Antibody recognition of a Mucorales RlpA-like protein

A surface that mixes acidic and basic side chains with exposed backbone and nonpolar patches poses a problem of compensation: a binder must replace the hydrogen bonds of the water it displaces while fitting the hydrophobic groups between them. The site studied here, on an RlpA-like double-psi beta-barrel domain-containing protein from Mucorales, was of this kind. All structures and changes in binding described below are a computational model's predictions, not experimental observations.

Target sequence, possibly one domain of the protein: MRKRGGKSSGSTSGSFSGTGTWFIPSTEGGSEGACGGNNKDNAPIVAMNKEQYGDTSSKSQWCGKKLKITSGGKSTTATVTDACPECKKGDLDLTTAVFKKLGDLDKGVLDITWEVAGDD

Starting antibody Fv: VH: QVQLQQSGAEVKKPGESLKISCEASGYNLAHIYVGWVRQMPGKGLEWMGIINTSRGKTRYSPPFQGQVTITADRSITTAYLEWSSLKASDTAMYYCARLVVIDDQYGFDPWGQGTLVTVSS VL: DIQMTQSPDSLAVSLGERATINCESSQTLYDEDDDEDSLAWYQQKPGQPPKLLISWNSPHLSGVPDRFSGSGSGTSFTLTISSLQAEDVAVYYCQQYLDGYWTFGQGTRLEIK

Modelled complex:
Amino acid sequence: MRKRGGKSSGSTSGSFSGTGTWFIPSTEGGSEGACGGNNKDNAPIVAMNKEQYGDTSSKSQWCGKKLKITSGGKSTTATVTDACPECKKGDLDLTTAVFKKLGDLDKGVLDITWEVAGDD
Amino acid sequence: QVQLQQSGAEVKKPGESLKISCEASGYNLAHIYVGWVRQMPGKGLEWMGIINTSRGKTRYSPPFQGQVTITADRSITTAYLEWSSLKASDTAMYYCARLVVIDDQYGFDPWGQGTLVTVSS
Amino acid sequence: DIQMTQSPDSLAVSLGERATINCESSQTLYDEDDDEDSLAWYQQKPGQPPKLLISWNSPHLSGVPDRFSGSGSGTSFTLTISSLQAEDVAVYYCQQYLDGYWTFGQGTRLEIK
Repeated sequence: MRKRGGKSSGSTSGSFSGTGTWFIPSTEGGSEGACGGNNKDNAPIVAMNKEQYGDTSSKSQWCGKKLKITSGGKSTTATVTDACPECKKGDLDLTTAVFKKLGDLDKGVLDITWEVAGDD
Repeated sequence: QVQLQQSGAEVKKPGESLKISCEASGYNLAHIYVGWVRQMPGKGLEWMGIINTSRGKTRYSPPFQGQVTITADRSITTAYLEWSSLKASDTAMYYCARLVVIDDQYGFDPWGQGTLVTVSS
Repeated sequence: DIQMTQSPDSLAVSLGERATINCESSQTLYDEDDDEDSLAWYQQKPGQPPKLLISWNSPHLSGVPDRFSGSGSGTSFTLTISSLQAEDVAVYYCQQYLDGYWTFGQGTRLEIK
């Protein structure tokens, strides 16, 4: 029996792992993301996989959250401003500004872990 | 190295549909942008549009918006360019190319070999 | 939209001599965030697909001969071939990529004199 009004896959606590890819907001038909903001190509932003983001036609509880993203011993922070409809749970699509702090863009993909960043 | 293999030349009549392909092969193909470029006989290069093959998101140059459809199949790393109803003015060479980013520099490299589309009565 | 205009439309240059191709944009291509100009140059030899030569104004890409160089800034850019070789016969295109539209110039045909 499907529960209505209960929590879905939208929990923002915990640590996640998956694949990081990169994207260029302006090259994808405009800069407005699923969270409603204006995504600049050089900004430290991330598009959240659809499974965790939820309904991509509305703002998610993830919108505006800063994530700490780690790959290969390197870490950086980025803000959730968009959704990635074809990404799987745990996956993130990163602007090139974020991706290049974690690895070479020519790799195309990174193994990542990530969590909501503290204010510290 | 990435290589782009395009589908073969096409001879079509006005009003027919057509879907041509651009298959990427080689090292590290998990995510690419593929652009499509038209070159009419004796003319220069015209950027038609681009697709993020992982996200399925597209952007078209305004003259091509609504005139063609760009799609992708991520599972085989292939992009497509499609016409629902060809016109004689669609006669041209069509190239696909991969977007590359090195040291914050952008460009298209490599390019496919081209697909010649001839539309005549 | 940003418009790209090349000059001349064609030129003929003797082997070993310097060739200069100009590209003008309708607005600045300078990206303040990257402190760089968003411009690339391509070569298309007869019967071949285009090939990327220079990504942004100046940098040399691996596999591109040292005789190719880019210069300029803002709205005015130049591709220079310092000593023309027979294999450099081609059409050369500039391309802007500042605004997410990947606009080419109309091309410049380079021939041996």

HC and LC denote the antibody's heavy and light chains, each numbered sequentially. At the start, HC His31 and HC Tyr33 hydrogen-bonded to the target backbone at Trp22 and Ile24, respectively, while HC Arg55 paired with target Glu28 and Asp93. Each candidate was made from, and compared with, the best design so far.

1. The first candidate had methionine in place of HC Ile50, tryptophan in place of HC Tyr106 and asparagine in place of LC Asp33. Predicted binding was essentially unchanged, and the starting design stayed. The tryptophan, in CDR-H3, reached beyond target Ile24 to Trp22 and Thr96, the methionine still lay against target Thr27, and the LC mutation removed a hydrogen bond to target Asn42. Gains and losses may have cancelled.

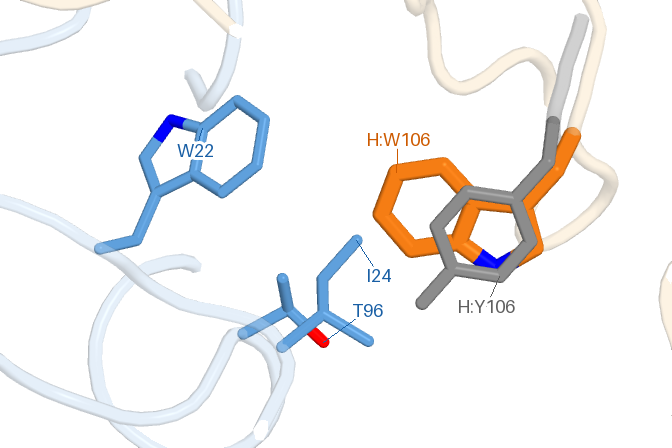
Tryptophan (orange, new) in place of HC Tyr106 (gray, old), with target Trp22, Ile24 and Thr96 in blue. The close-ups each come from a single predicted structure, whose polar contacts are dashed; the text counts only contacts that most of the models share.

2. Proline in place of HC Asn28, isoleucine in place of HC Ala30 and arginine in place of HC Ile50 reduced predicted binding. The arginine gained hydrogen bonds to target Thr27 and a salt bridge to Glu28. CDR-H1, however, lost its hydrogen bond to the target's Asp106 backbone and its packing against Val109, which may have outweighed those gains.

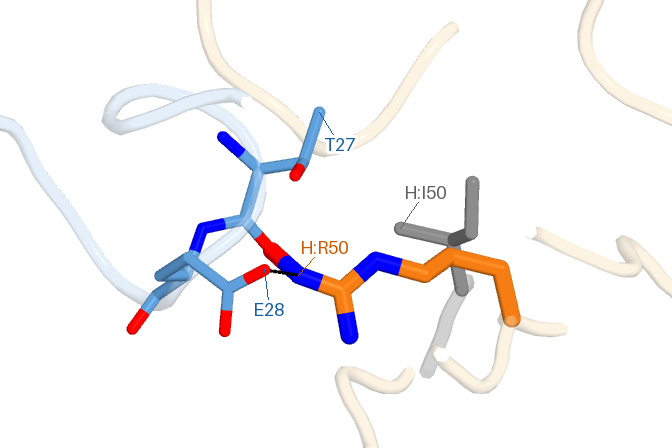
Arginine in place of HC Ile50, with target Thr27 and Glu28.

3. With arginine in place of HC Asn52 and phenylalanine in place of HC Tyr106, predicted binding was improved, and both were carried forward. The asparagine, in CDR-H2, had hydrogen-bonded to target Glu28. Arginine formed salt bridges to Glu28 and Asp93 and bonded to the Trp22 backbone, plausibly because its long side chain delivers both positive charge and hydrogen-bond donors. The phenylalanine kept target Ile24 and added Thr96, so either mutation could have contributed.

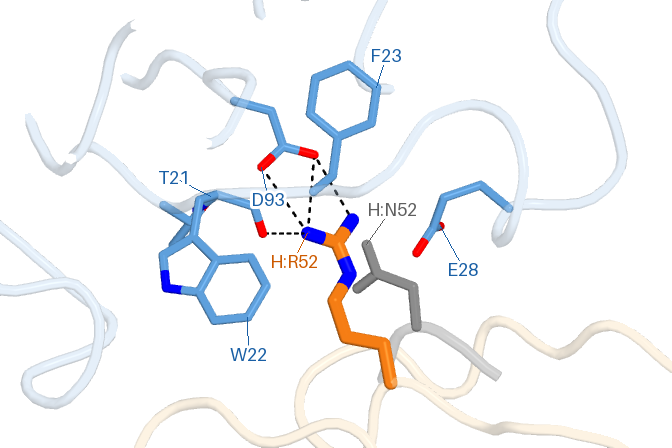
Arginine in place of HC Asn52, with target Trp22, Glu28 and Asp93.

4. Next came tyrosine in place of LC Asp33 and lysine in place of LC Glu36, both in CDR-L1. Predicted binding improved, making this the best design so far. Where the aspartate had only grazed target Lys40 and Asn42, the tyrosine lay against both and against Ala43 and Pro44. A broad ring probably suited this loop, although the lysine, which had no stable partner on the target, may have helped indirectly.

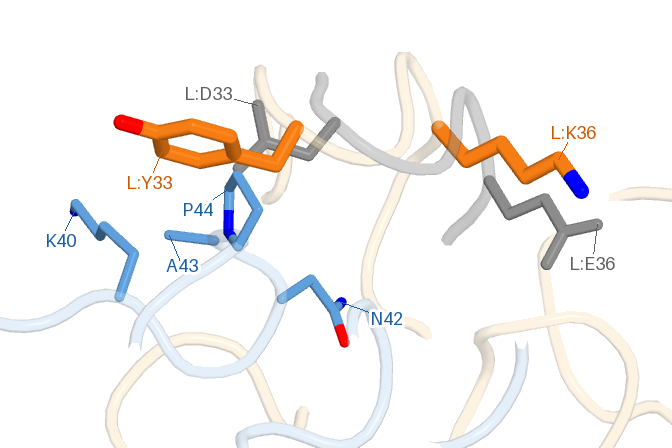
Tyrosine and lysine in place of LC Asp33 and Glu36, with target Lys40, Asn42, Ala43 and Pro44.

5. Tyrosine in place of both HC Thr58 and LC Asp34 reduced predicted binding. The HC tyrosine only skimmed the target, much as threonine had. The LC tyrosine still touched target Asn42 but lacked the aspartate's hydrogen bond. Meanwhile LC Tyr33 lost target Pro44 and HC Tyr33 lost its packing against target Ile24, suggesting that the added bulk disturbed the existing fit.

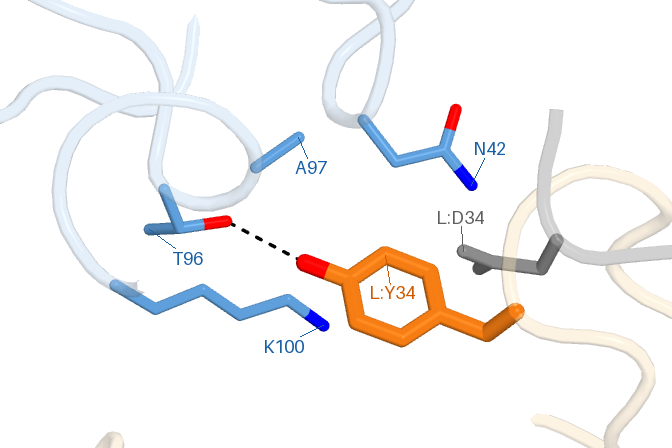
Tyrosine in place of LC Asp34, with target Asn42, Thr96, Ala97 and Lys100.

6. Asparagine was placed at two sites, in place of HC His31 and of HC Arg52. Predicted binding was greatly reduced. HC Asn31 preserved the hydrogen bond to the target's Trp22 backbone, though not the packing against that residue. HC Asn52 made no lasting contact, giving up the salt bridges to target Glu28 and Asp93, which was probably the costlier loss.

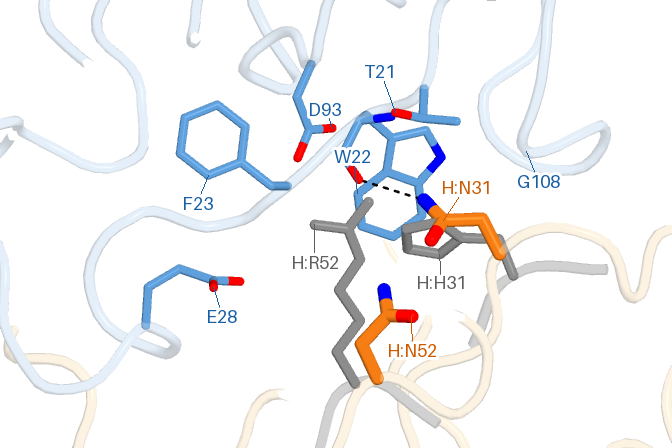
Asparagine in place of HC His31 and Arg52, with target Trp22, Glu28, Asp93 and Gly108.

7. Histidine in place of HC Arg52, with serine in place of HC Thr58, sharply reduced predicted binding. The serine remained peripheral. Histidine, shorter than arginine and mostly uncharged at neutral pH, kept none of its contacts, and a new salt bridge from HC Lys57 to target Glu28 apparently could not compensate.

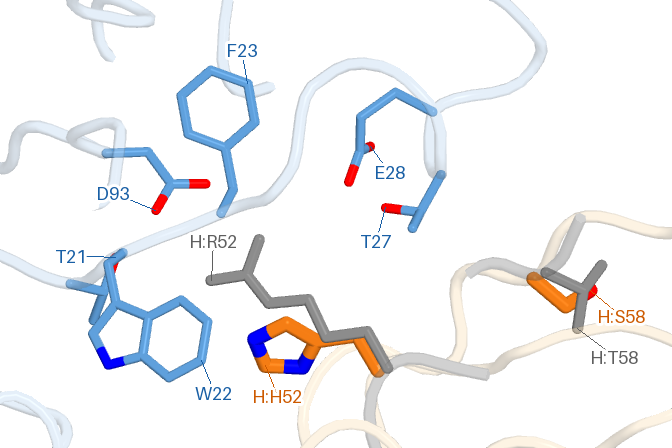
Histidine and serine in place of HC Arg52 and Thr58, with target Thr27, Glu28 and Asp93.

8. This candidate carried methionine in place of HC Tyr33 and lysine in place of HC Arg52. Predicted binding was much reduced. The complex could not be modelled reliably, so no new contacts could be assigned. Methionine lacks the ring and hydroxyl with which tyrosine had engaged target Trp22, Ile24, Thr27 and Glu28, and lysine keeps arginine's charge without its planar array of donors. Either deficit could have mattered.

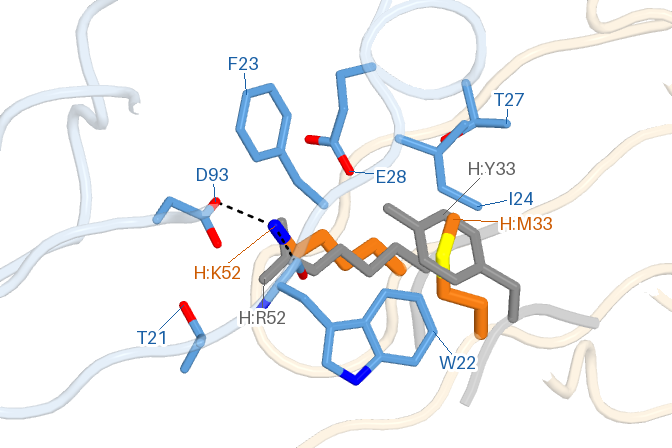
Methionine and lysine in place of HC Tyr33 and Arg52, with target Trp22, Ile24, Glu28 and Asp93.

9. Threonine in place of HC Ala30 and alanine in place of LC Asp34 improved predicted binding, and both were kept. The threonine, like its predecessor, only brushed target Lys107. The new alanine stayed against target Asn42 without the former hydrogen bond. These contacts did not explain the gain, though removing a carboxylate may have lowered the cost of shedding water.

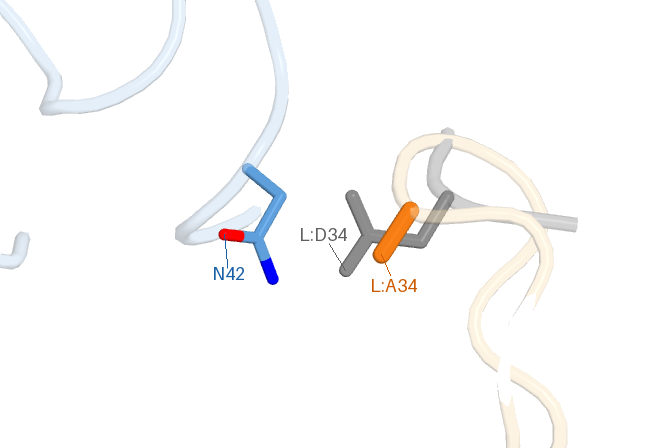
Alanine in place of LC Asp34, with target Asn42.

10. With phenylalanine in place of LC Tyr33, tyrosine in place of LC Gly100 and phenylalanine in place of LC Trp102, predicted binding was greatly reduced. LC Phe33 lost target Lys40, and LC Phe102, in CDR-L3, lost target Thr27, as did HC Ile50. LC Tyr100 gained packing against target Ile24 and Asp41 and a hydrogen bond to Thr96, but replacing glycine may have strained its loop. The cause could not be narrowed to one mutation.

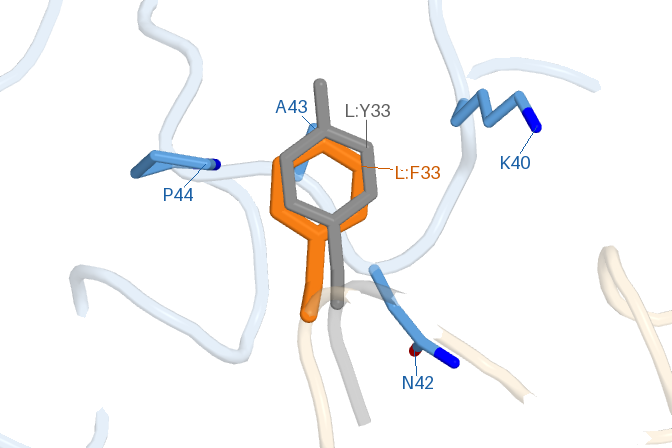
Phenylalanine in place of LC Tyr33, with target Lys40, Asn42, Ala43 and Pro44.

11. Serine in place of HC Asn28 and leucine in place of HC Phe108 left predicted binding about the same, and neither was retained. The smaller serine loosened the contact with target Asp106, suggesting that this packing contributed little. HC position 108, in CDR-H3, had no persistent target contact with either side chain.

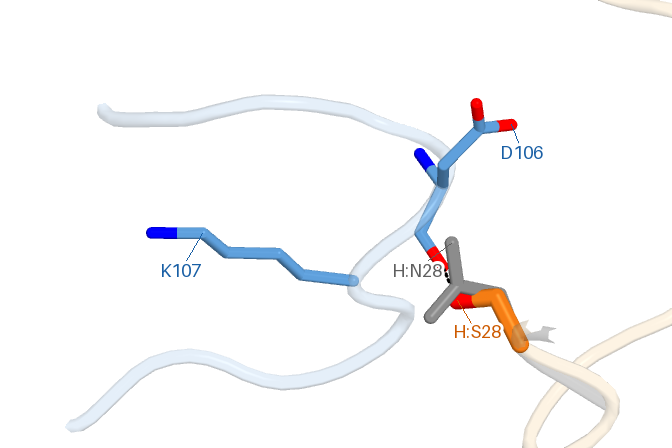
Serine in place of HC Asn28, with target Asp106 and Lys107.

12. Alanine in place of HC Asn28 was combined with leucine in place of HC Arg59. Predicted binding was effectively unchanged, so the best design so far stood. Alanine only grazed target Asp106, and leucine kept the packing against target Thr27 but lost the hydrogen bond to the Ser26 backbone. That bond was perhaps dispensable, or offset by a new salt bridge between LC Asp99 and target Lys40.

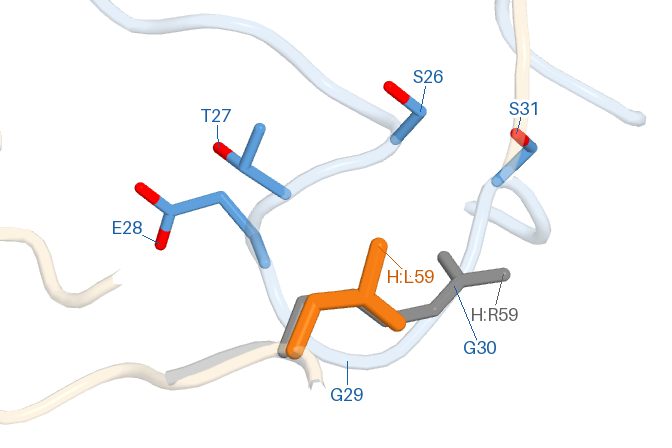
Leucine in place of HC Arg59, with target Ser26, Thr27 and Glu28.

13. Tyrosine in place of HC Arg52 and alanine in place of HC Val101 brought a large reduction in predicted binding. Tyrosine kept the hydrogen bond to the target's Trp22 backbone but could not form salt bridges with Glu28 and Asp93. Alanine gave up valine's packing against target Trp22 and Thr96, and the antibody shifted on the site. Lost charge and lost nonpolar bulk may both have counted.

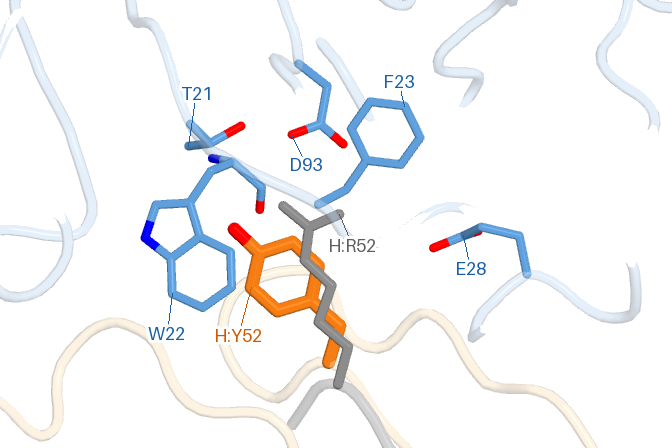
Tyrosine in place of HC Arg52, with target Trp22, Glu28 and Asp93.

14. CDR-L1 then received glutamate in place of LC Asp31 and arginine in place of LC Tyr33. Predicted binding was strongly reduced. The longer acid lost the hydrogen bond to target Asn42, and arginine retained only Asn42 from the loop segment that tyrosine had covered. Long, flexible side chains seemed a poor match here, although their effects were not separated.

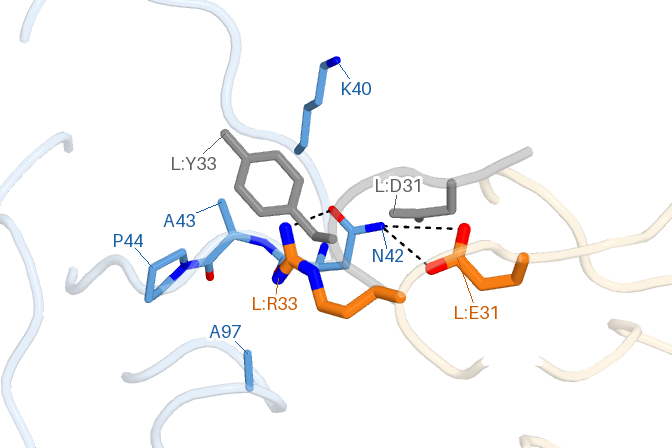
Glutamate and arginine in place of LC Asp31 and Tyr33, with target Lys40, Asn42, Ala43 and Pro44.

15. Leucine in place of HC Ile102 and aspartate in place of LC Gly100 made no appreciable difference to predicted binding and were set aside. Leucine lay against target Asp106 as its isomer had, and the aspartate made only glancing contact with target Ser26, Gly30 and Ser31, consistent with little being gained or lost.

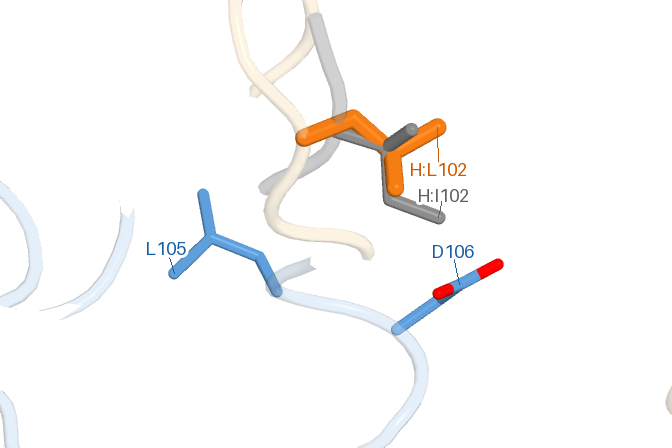
Leucine in place of HC Ile102, with target Leu105 and Asp106.

16. Asparagine in place of HC His31 was joined by serine in place of HC Gly107 and leucine in place of LC Tyr101. Predicted binding was improved, and all three were adopted. Asparagine kept the bond to the target's Trp22 backbone and the contact with Gly108. Neither other position engaged the target steadily before or after, but HC Leu99 now met target Ile24 and HC Asp104 made a backbone hydrogen bond to target Asn42, suggesting that CDR-H3 had settled differently. The result also pointed to the loss of HC Arg52 as the main liability in candidate 6.

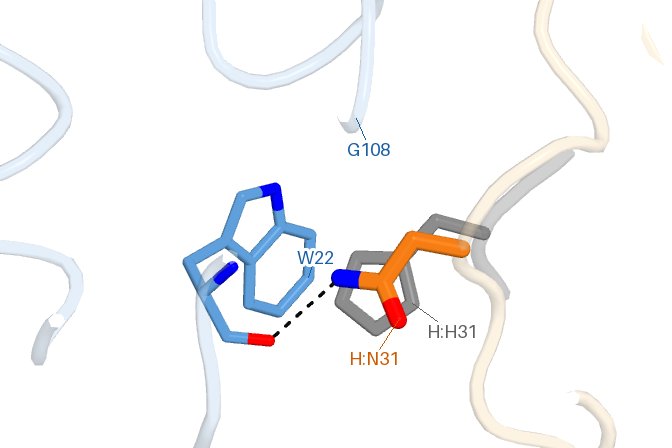
Asparagine in place of HC His31, with target Trp22 and Gly108.

17. With glycine in place of HC Asn28 and asparagine in place of LC Ser58, predicted binding was practically unchanged, and neither was kept. Glycine weakened the contact with target Asp106, as serine and alanine had. LC position 58, in CDR-L2, remained without a stable target partner.

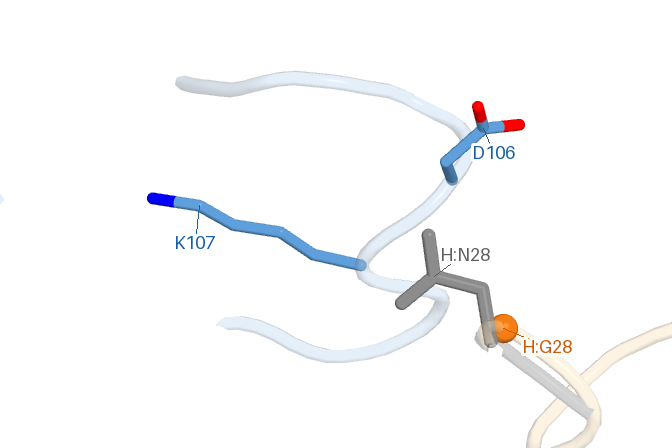
Glycine in place of HC Asn28, with target Asp106 and Lys107.

Candidate 16 was the best overall, with predicted binding greatly improved over the start. It had acquired HC Thr30, Asn31, Arg52, Phe106 and Ser107, and LC Tyr33, Ala34, Lys36 and Leu101.

Final sequence: VH: QVQLQQSGAEVKKPGESLKISCEASGYNLTNIYVGWVRQMPGKGLEWMGIIRTSRGKTRYSPPFQGQVTITADRSITTAYLEWSSLKASDTAMYYCARLVVIDDQFSFDPWGQGTLVTVSS VL: DIQMTQSPDSLAVSLGERATINCESSQTLYDEYADKDSLAWYQQKPGQPPKLLISWNSPHLSGVPDRFSGSGSGTSFTLTISSLQAEDVAVYYCQQYLDGLWTFGQGTRLEIK

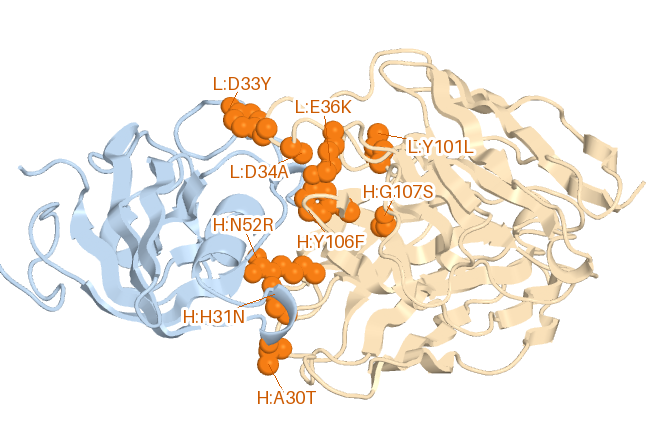
The final complex, with the target pale blue, the antibody pale orange and side chains that differ from the start as orange spheres.

The predictions favored positive charge from CDR-H2 facing the target's acids, above all arginine at HC 52 against Glu28 and Asp93, supported by HC Arg55 and Lys57. Every candidate that replaced this arginine fared far worse in the model, although each carried another mutation. The favored interface also used HC Asn31 and Tyr33 to hydrogen-bond to exposed target backbone, nonpolar HC Leu99, Val101 and Phe106 around target Trp22 and Ile24, and HC Ile50 and LC Trp102 against target Thr27. At the target loop from Lys40 to Pro44, the preferred combination was tyrosine at LC 33, a short hydrogen-bonding aspartate at LC 31 and a small neutral residue at LC 34.

Small residues were tolerated at HC 28. The predictions disfavored combinations that replaced either chain's Tyr33, shrank HC Val101 or LC Trp102, put a bulky ring at LC 34, or added new contacts at the expense of the established fit.